Antibody replacements at a charged surface of a GIY-YIG domain-containing protein

The site on this GIY-YIG domain-containing protein posed a problem of mixed chemistry. Acidic and basic side chains lay close together on its helices and loops, with aromatic and aliphatic groups among them. A binder had to accommodate both charges and cover the nonpolar surface without stranding polar groups away from water.

The target sequence was: MFQELEKYKSSNYFTFTKDESLEEKCNAPEGASGVYLVYSVENSTKELVMVGSSGTIQNNGDLKTKNGGLYDKIVNGQQFVKSARKYTWPTQMEKENIDALEVVWYETFNTESKGIPTSVEGYVLQEFFAENNRLPRWNVAF

The starting antibody Fv, with heavy chain (HC) and light chain (LC) variable domains, was: VH: EVQLVESGGGLIQPGGSLRLSCAASGFTVGYYDMSWVRQAPGKGLEWVSVIDVKGNTYYADSVKGRFTISRDNSKNTLYLQMSSLRAEDTAVYYCARIRATALAYWGQGTMVTVSS VL: DIQMTQSPFTLSASVGDRVTITCRASQSIEDLVNWYQQKPGKAPKLLIYAADLLQSGVPSRFSGSESGTDFTLTISSLQPEDFATYYCQQFLAPPWTFGQGTKVEIK

In silico complex, binder last:
Amino acid sequence: MFQELEKYKSSNYFTFTKDESLEEKCNAPEGASGVYLVYSVENSTKELVMVGSSGTIQNNGDLKTKNGGLYDKIVNGQQFVKSARKYTWPTQMEKENIDALEVVWYETFNTESKGIPTSVEGYVLQEFFAENNRLPRWNVAF
Amino acid sequence: EVQLVESGGGLIQPGGSLRLSCAASGFTVGYYDMSWVRQAPGKGLEWVSVIDVKGNTYYADSVKGRFTISRDNSKNTLYLQMSSLRAEDTAVYYCARIRATALAYWGQGTMVTVSS
Amino acid sequence: DIQMTQSPFTLSASVGDRVTITCRASQSIEDLVNWYQQKPGKAPKLLIYAADLLQSGVPSRFSGSESGTDFTLTISSLQPEDFATYYCQQFLAPPWTFGQGTKVEIK
Repeated sequence: MFQELEKYKSSNYFTFTKDESLEEKCNAPEGASGVYLVYSVENSTKELVMVGSSGTIQNNGDLKTKNGGLYDKIVNGQQFVKSARKYTWPTQMEKENIDALEVVWYETFNTESKGIPTSVEGYVLQEFFAENNRLPRWNVAF
Repeated sequence: EVQLVESGGGLIQPGGSLRLSCAASGFTVGYYDMSWVRQAPGKGLEWVSVIDVKGNTYYADSVKGRFTISRDNSKNTLYLQMSSLRAEDTAVYYCARIRATALAYWGQGTMVTVSS
Repeated sequence: DIQMTQSPFTLSASVGDRVTITCRASQSIEDLVNWYQQKPGKAPKLLIYAADLLQSGVPSRFSGSESGTDFTLTISSLQPEDFATYYCQQFLAPPWTFGQGTKVEIK
């Protein structure tokens, strides 16, 4: 539970099972910049397995967004192999016997909030590390 | 139940045009990446084209510039518009739906014969 | 393009035999290999994806494995309904190329 994230008013979540379309299920806004947290759901138990972000701050304080923002990063970002999550998440869930994922996203940088996405990602990862002495199991490095 | 039914195949002369249709049921075609694969008589499988959910399209070099993949979500149908057909395009054409990292669901195919 | 070299091209076996089909990729493709079964006059059917995961409804006598760029489909005890042609396919990058196929004939 990451209380510093509660201040970000533009946030939501979605669930994803390995037989669904990630493109259909993902409700993260295109063009939005922030962070997303991925939880595995196994027999009603949730585990944080990944933290990621979209958007970087330039020296002049402007936000440099990737095409499609949070939506594009979640759906089309590569993970596990050199292929998009829309393909690799169902496969990885099968390998690990994961029933579902719950993805929680936060728009951290907009007109109302100036949470630098990589800094907020780092905050979440640091809190996880302080409690567990490791990164979430799908985060290879930070 | 996922079903894919191809139609529109037939006999056509070289240089001609033909449009293949793939009617989908049991899922919404616009929510999945969809592909065409072909098989010449007595030969192996050859990937032809894919359209992703955002509408980006990709083609094998052998058909690029001559074939166009498209879909009509209101009819839940995938299309392959073929033009400048050559004898080498003679094949059974299958449509397929991608799931995970594979072509998981296939139609039964429609035959295209390009012959004088 | 990534080439998939499949062997053997033809294989004769008896019911109950252990059958092994091999596919080699021309470069690293991680585990992005699929195996398909095709019977005469029918569409291909997905058997295995991600090198070793069985598609729903596929009998457990089918298995897949990988070692580097070599990939193997194994049928532990051949059944009469397994007489078919088998294809490997890489799914790393378009064009998603197939192997040439292996026709399994029952003696």

Numbering ran sequentially along each chain, and residues without an HC or LC label belong to the target. All structures and binding changes came from scored computer predictions, with nothing measured at the bench. A script chose the replacements, and each variant was compared with its parent, the best design up to that point.

Replacing LC leucine 32 with isoleucine, in CDR-L1, was predicted to be deleterious. The leucine had rested against Val81 in a target loop, whereas the variant could not be placed reliably on the target. Isoleucine is equally hydrophobic but branches nearer the backbone, so shape may have mattered here. The leucine stayed.

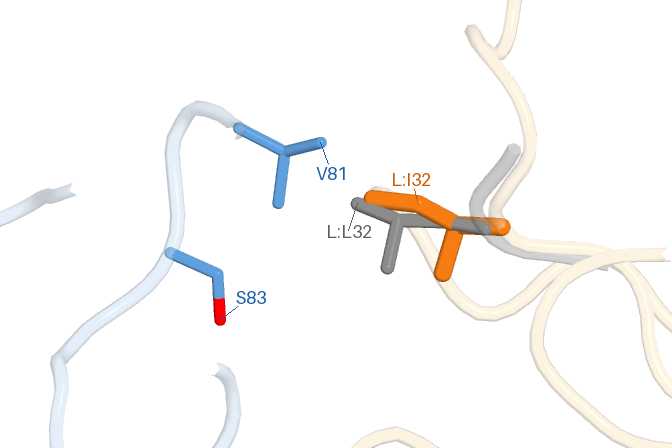
LC leucine 32 to isoleucine near Val81 and Ser83, with the old side chain in gray, the new one in orange and target residues in blue. Each close-up shows one of several predicted models, with close polar atoms joined by dashes; the text goes by what most predictions agree on, which may be fewer bonds.

The variant with HC aspartate 33 to serine, in CDR-H1, was inferior by the score. The aspartate had formed a salt bridge with Lys86 and both touched and hydrogen-bonded to Tyr87, although it lay near the like charge of Glu23. No dependable binding geometry emerged with serine, which perhaps offered too little to make up for those interactions. The parent was kept.

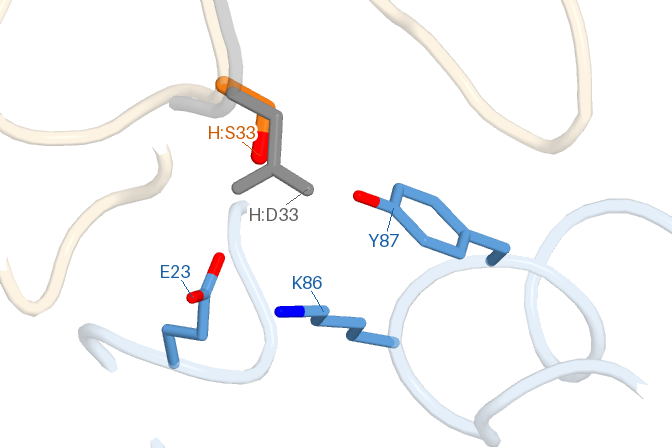
HC aspartate 33 to serine, with Glu23, Lys86 and Tyr87.

In CDR-L2, LC leucine 53 to proline was computed to be unfavorable. Leucine had lain against Glu94 and Lys95, whose side chains have nonpolar stems, and the proline variant's position on the target was uncertain. Proline has less reach and constrains the backbone, either of which could have contributed. It was not adopted.

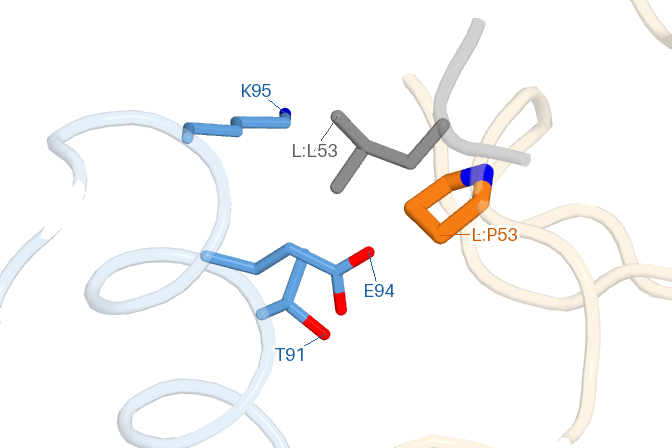
LC leucine 53 to proline, with Thr91, Glu94 and Lys95.

HC tyrosine 31 to glutamate, in CDR-H1, was predicted to be deleterious. The tyrosine had leaned on Glu24 while its backbone hydrogen-bonded to Ser21. The variant gave no trustworthy model of the complex, but repulsion from a carboxylate introduced beside Glu24 was a plausible cause. Tyrosine remained.

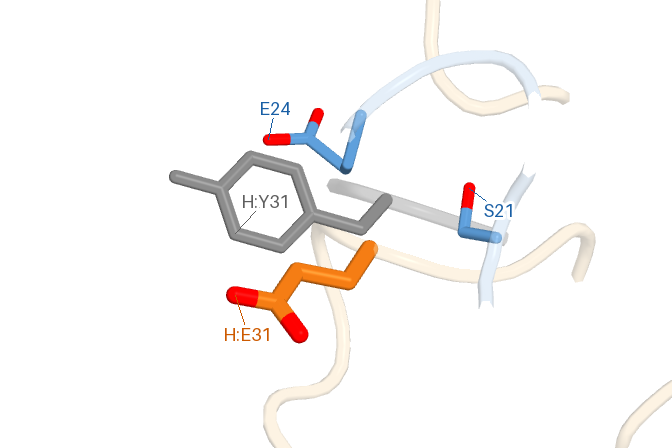
HC tyrosine 31 to glutamate, with Ser21 and Glu24.

Changing HC aspartate 52 to glutamate, in CDR-H2, was computed to be favorable. Aspartate had only grazed Lys86, whereas glutamate formed a salt bridge with it. The extra methylene apparently carried the same charge into range of this helical lysine. This variant became the parent.

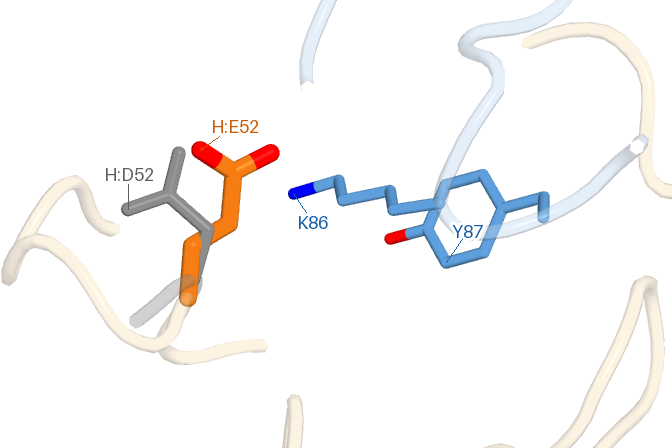
HC aspartate 52 to glutamate, with Lys86 and Tyr87.

HC isoleucine 98 to leucine, in CDR-H3, was predicted to be about neutral. Both isomers sat against Tyr87, suggesting that this contact accepted either arrangement of nonpolar bulk. With no clear gain, isoleucine was retained.

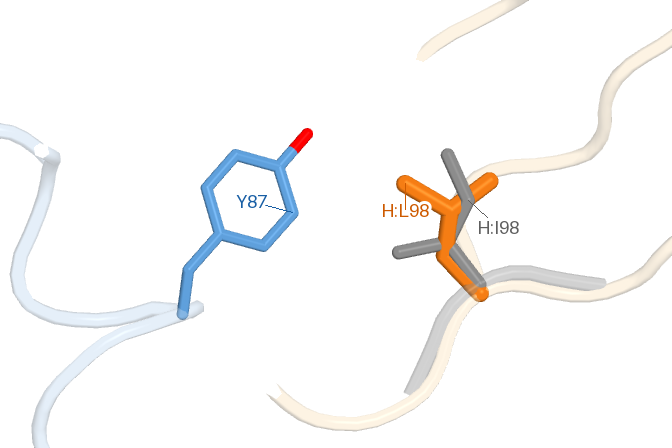
HC isoleucine 98 to leucine, with Tyr87.

The next variant combined HC aspartate 33 to tyrosine, HC alanine 100 to valine in CDR-H3, and LC tryptophan 96 to phenylalanine in CDR-L3. It was far inferior by the score. In the parent, HC Asp33 had engaged Lys86 and Tyr87, HC Ala100 had brushed Tyr87, Pro90 and Thr91, and LC Trp96 had lightly touched Tyr87. The variant had no reliable placement. Reshaping three neighbors of Tyr87 at once may have spoiled the fit around its ring, but no single replacement could be blamed. None was carried forward.

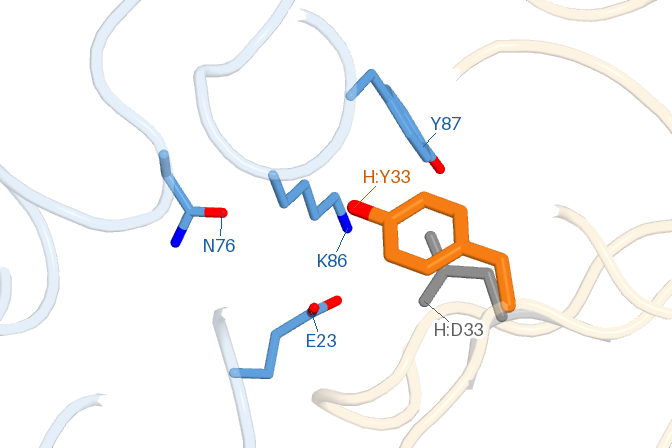
HC aspartate 33 to tyrosine, with the variant laid onto the parent's pose beside Glu23, Asn76, Lys86 and Tyr87.

With LC aspartate 31 changed to asparagine, in CDR-L1, the design was superior by the score. Aspartate had formed a salt bridge with Lys95, while the neutral amide made only glancing contact with Val81 and Lys95. The contacts did not explain the gain, although exposed salt bridges often contribute little because water competes for both partners. Asparagine was carried into the new parent.

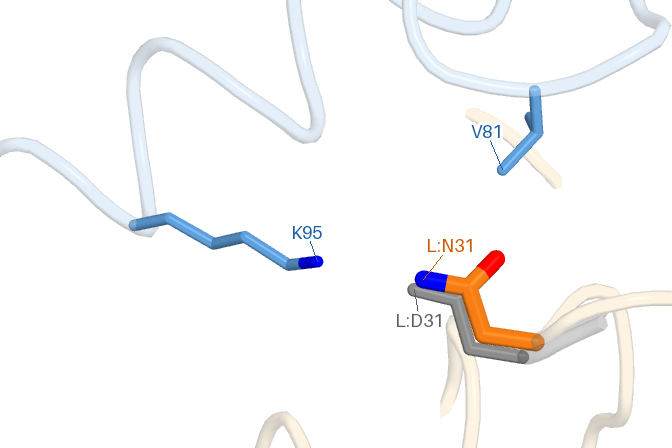
LC aspartate 31 to asparagine, with Val81 and Lys95.

HC aspartate 33 to threonine, HC valine 53 to alanine in CDR-H2, and LC proline 94 to threonine in CDR-L3 were together predicted to be beneficial. HC Thr33 kept the hydrogen bond to Tyr87 and lay against that residue, giving up both the salt bridge to Lys86 and the like-charge encounter with Glu23. HC residue 53 touched Glu23 before and after, and LC residue 94 had no consistent target contact in either form. Elsewhere, HC Tyr32 lost a hydrogen bond to the Asp19 backbone, and LC Leu92 lost contact with Lys82.

With HC Glu52 now pairing with Lys86, the aspartate's charge may have become dispensable. The earlier serine variant had lacked both that glutamate and threonine's methyl group. This remained an inference, since the three replacements were not separated, and all three entered the parent.

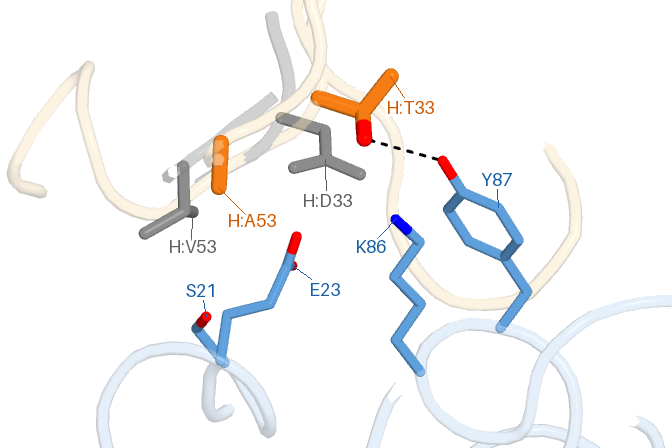
HC aspartate 33 to threonine and HC valine 53 to alanine, with Ser21, Glu23, Lys86 and Tyr87.

LC phenylalanine 91 to leucine, in CDR-L3, was computed to be unfavorable. The phenyl ring had rested on Tyr87, but leucine maintained no contact with the target. The smaller side chain probably could not supply the same reach or flat surface, and phenylalanine was kept.

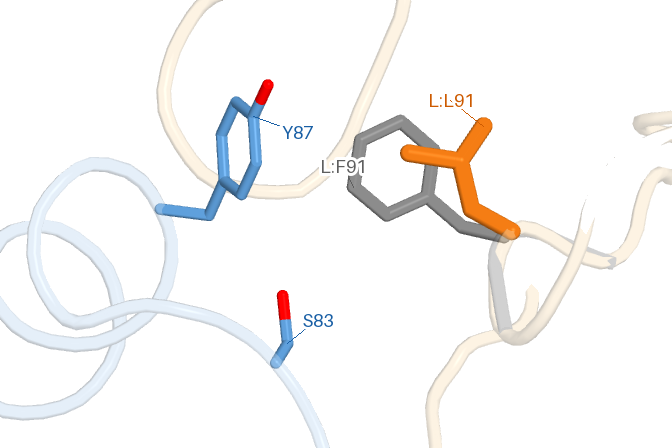
LC phenylalanine 91 to leucine, with Ser83 and Tyr87.

A variant joining HC threonine 33 to aspartate with two CDR-H3 replacements, HC arginine 99 to tryptophan and HC threonine 101 to proline, was inferior by the score. HC Asp33 recovered the Lys86 salt bridge and still hydrogen-bonded to Tyr87, but lost threonine's close fit against it and again approached Glu23. HC Trp99 preserved the hydrogen bond to the Lys18 backbone and exchanged arginine's salt bridge with Asp19 for contact with Pro90. HC Pro101 only skimmed Tyr87 and Thr91, where threonine had sat firmly against Tyr87. Poorer charge matching and looser coverage of Tyr87 were both possible causes, and the parent stood.

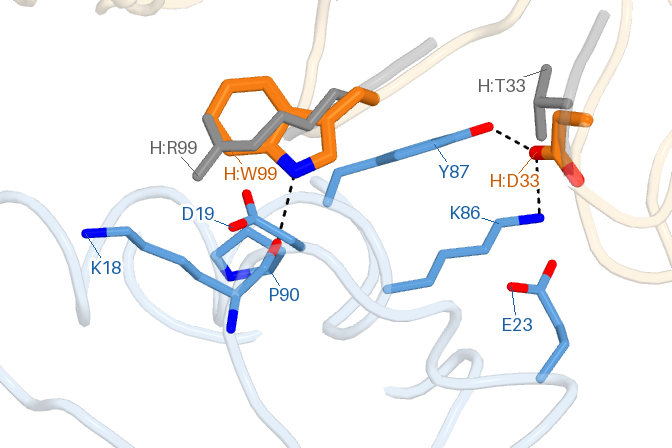
HC threonine 33 to aspartate and HC arginine 99 to tryptophan, with Lys18, Asp19, Glu23, Lys86, Tyr87 and Pro90.

Replacing HC alanine 100 with phenylalanine, in CDR-H3, was predicted to be beneficial. Alanine had made marginal contact with Tyr87, Pro90 and Thr91, whereas the ring spread across Pro90, Thr91 and Glu94, apparently covering helical surface that a methyl group had left open. The earlier valine, smaller and accompanied by other replacements, had not tested this cleanly.

Neighboring contacts shifted too. HC Tyr32 regained its hydrogen bond to the Asp19 backbone and met Glu20, and the HC Thr101 backbone hydrogen-bonded to Thr91. HC Arg99 lost its bond to the Lys18 backbone, and LC Leu53 lost contact with Glu94. The variant became the parent.

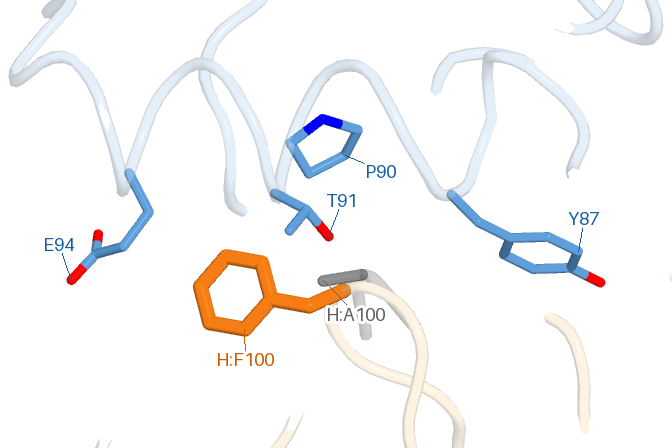
HC alanine 100 to phenylalanine, with Tyr87, Pro90, Thr91 and Glu94.

HC alanine 53 to glycine, in CDR-H2, left the score about level. Alanine's contact with Glu23 gave way to a backbone hydrogen bond, and HC Lys54 gained both a backbone hydrogen bond and close contact with Glu23. Greater loop flexibility may have offset these additions. Alanine stayed.

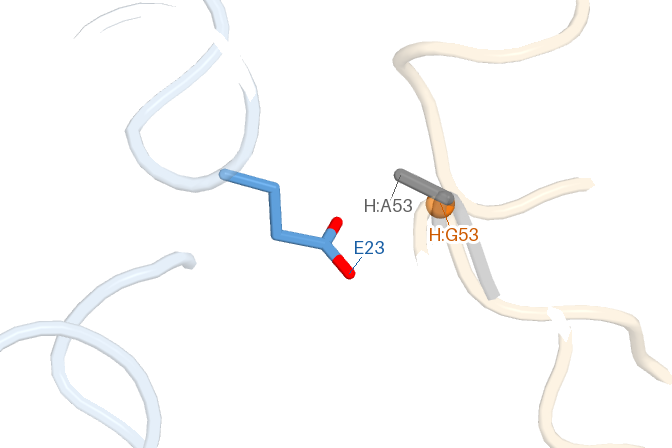
HC alanine 53 to glycine, with Glu23.

For HC tyrosine 31 to valine, in CDR-H1, the predicted effect was roughly neutral. Valine preserved the backbone hydrogen bond to Ser21 and the contact with Glu24, and also nestled against Ser21. Taken with the glutamate result, this suggested that avoiding negative charge mattered more here than keeping a ring. The parent was unchanged.

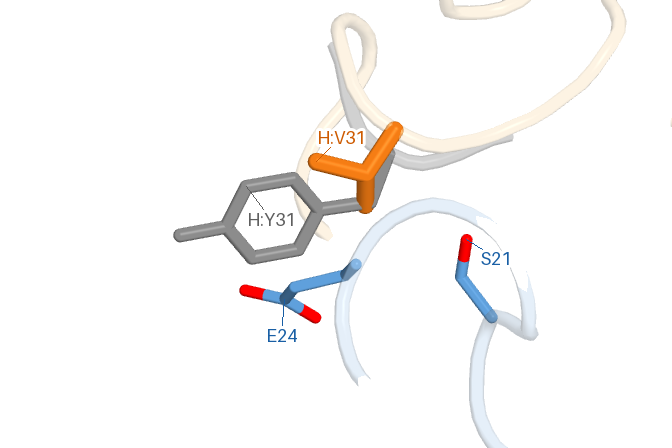
HC tyrosine 31 to valine, with Ser21 and Glu24.

The best design overall was the variant that introduced HC Phe100, which also carried HC Thr33, HC Glu52, HC Ala53, LC Asn31 and LC Thr94. It was far superior to the starting design by the score, and its interface was predicted with confidence.

Its sequence was: VH: EVQLVESGGGLIQPGGSLRLSCAASGFTVGYYTMSWVRQAPGKGLEWVSVIEAKGNTYYADSVKGRFTISRDNSKNTLYLQMSSLRAEDTAVYYCARIRFTALAYWGQGTMVTVSS VL: DIQMTQSPFTLSASVGDRVTITCRASQSIENLVNWYQQKPGKAPKLLIYAADLLQSGVPSRFSGSESGTDFTLTISSLQPEDFATYYCQQFLATPWTFGQGTKVEIK

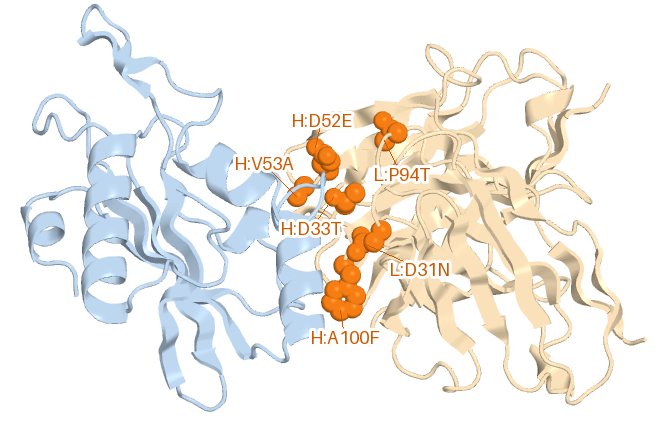
The whole final complex, with the target in pale blue, the binder in pale orange and side chains that differ from the start as orange spheres.

The predictions favored an interface centered on the helical surface from Lys86 to Glu94. Tyr87 was best served by an aromatic ring at LC 91 and an aliphatic side chain at HC 98, with threonines at HC 33 and HC 101 completing its surroundings, although neither threonine was tested in isolation. Lys86 called for an acid with glutamate's reach at HC 52, and Pro90, Thr91 and Glu94 for a broad hydrophobic ring at HC 100. Around this center, the models favored leucine at LC 32 against Val81, a neutral amide at LC 31, and an uncharged residue at HC 31, while alanine or glycine sufficed at HC 53. HC Arg99 and HC Lys54 paired with Asp19 and Glu30, though their individual worth was not established.

The predictions argued against an acid beside Glu24, proline at LC 53, isoleucine at LC 32, leucine at LC 91, and serine at HC 33, at least without HC Glu52. They also discouraged adding salt bridges or hydrogen bonds for their own sake, since one variant improved on losing a salt bridge and another gained hydrogen bonds without computed benefit.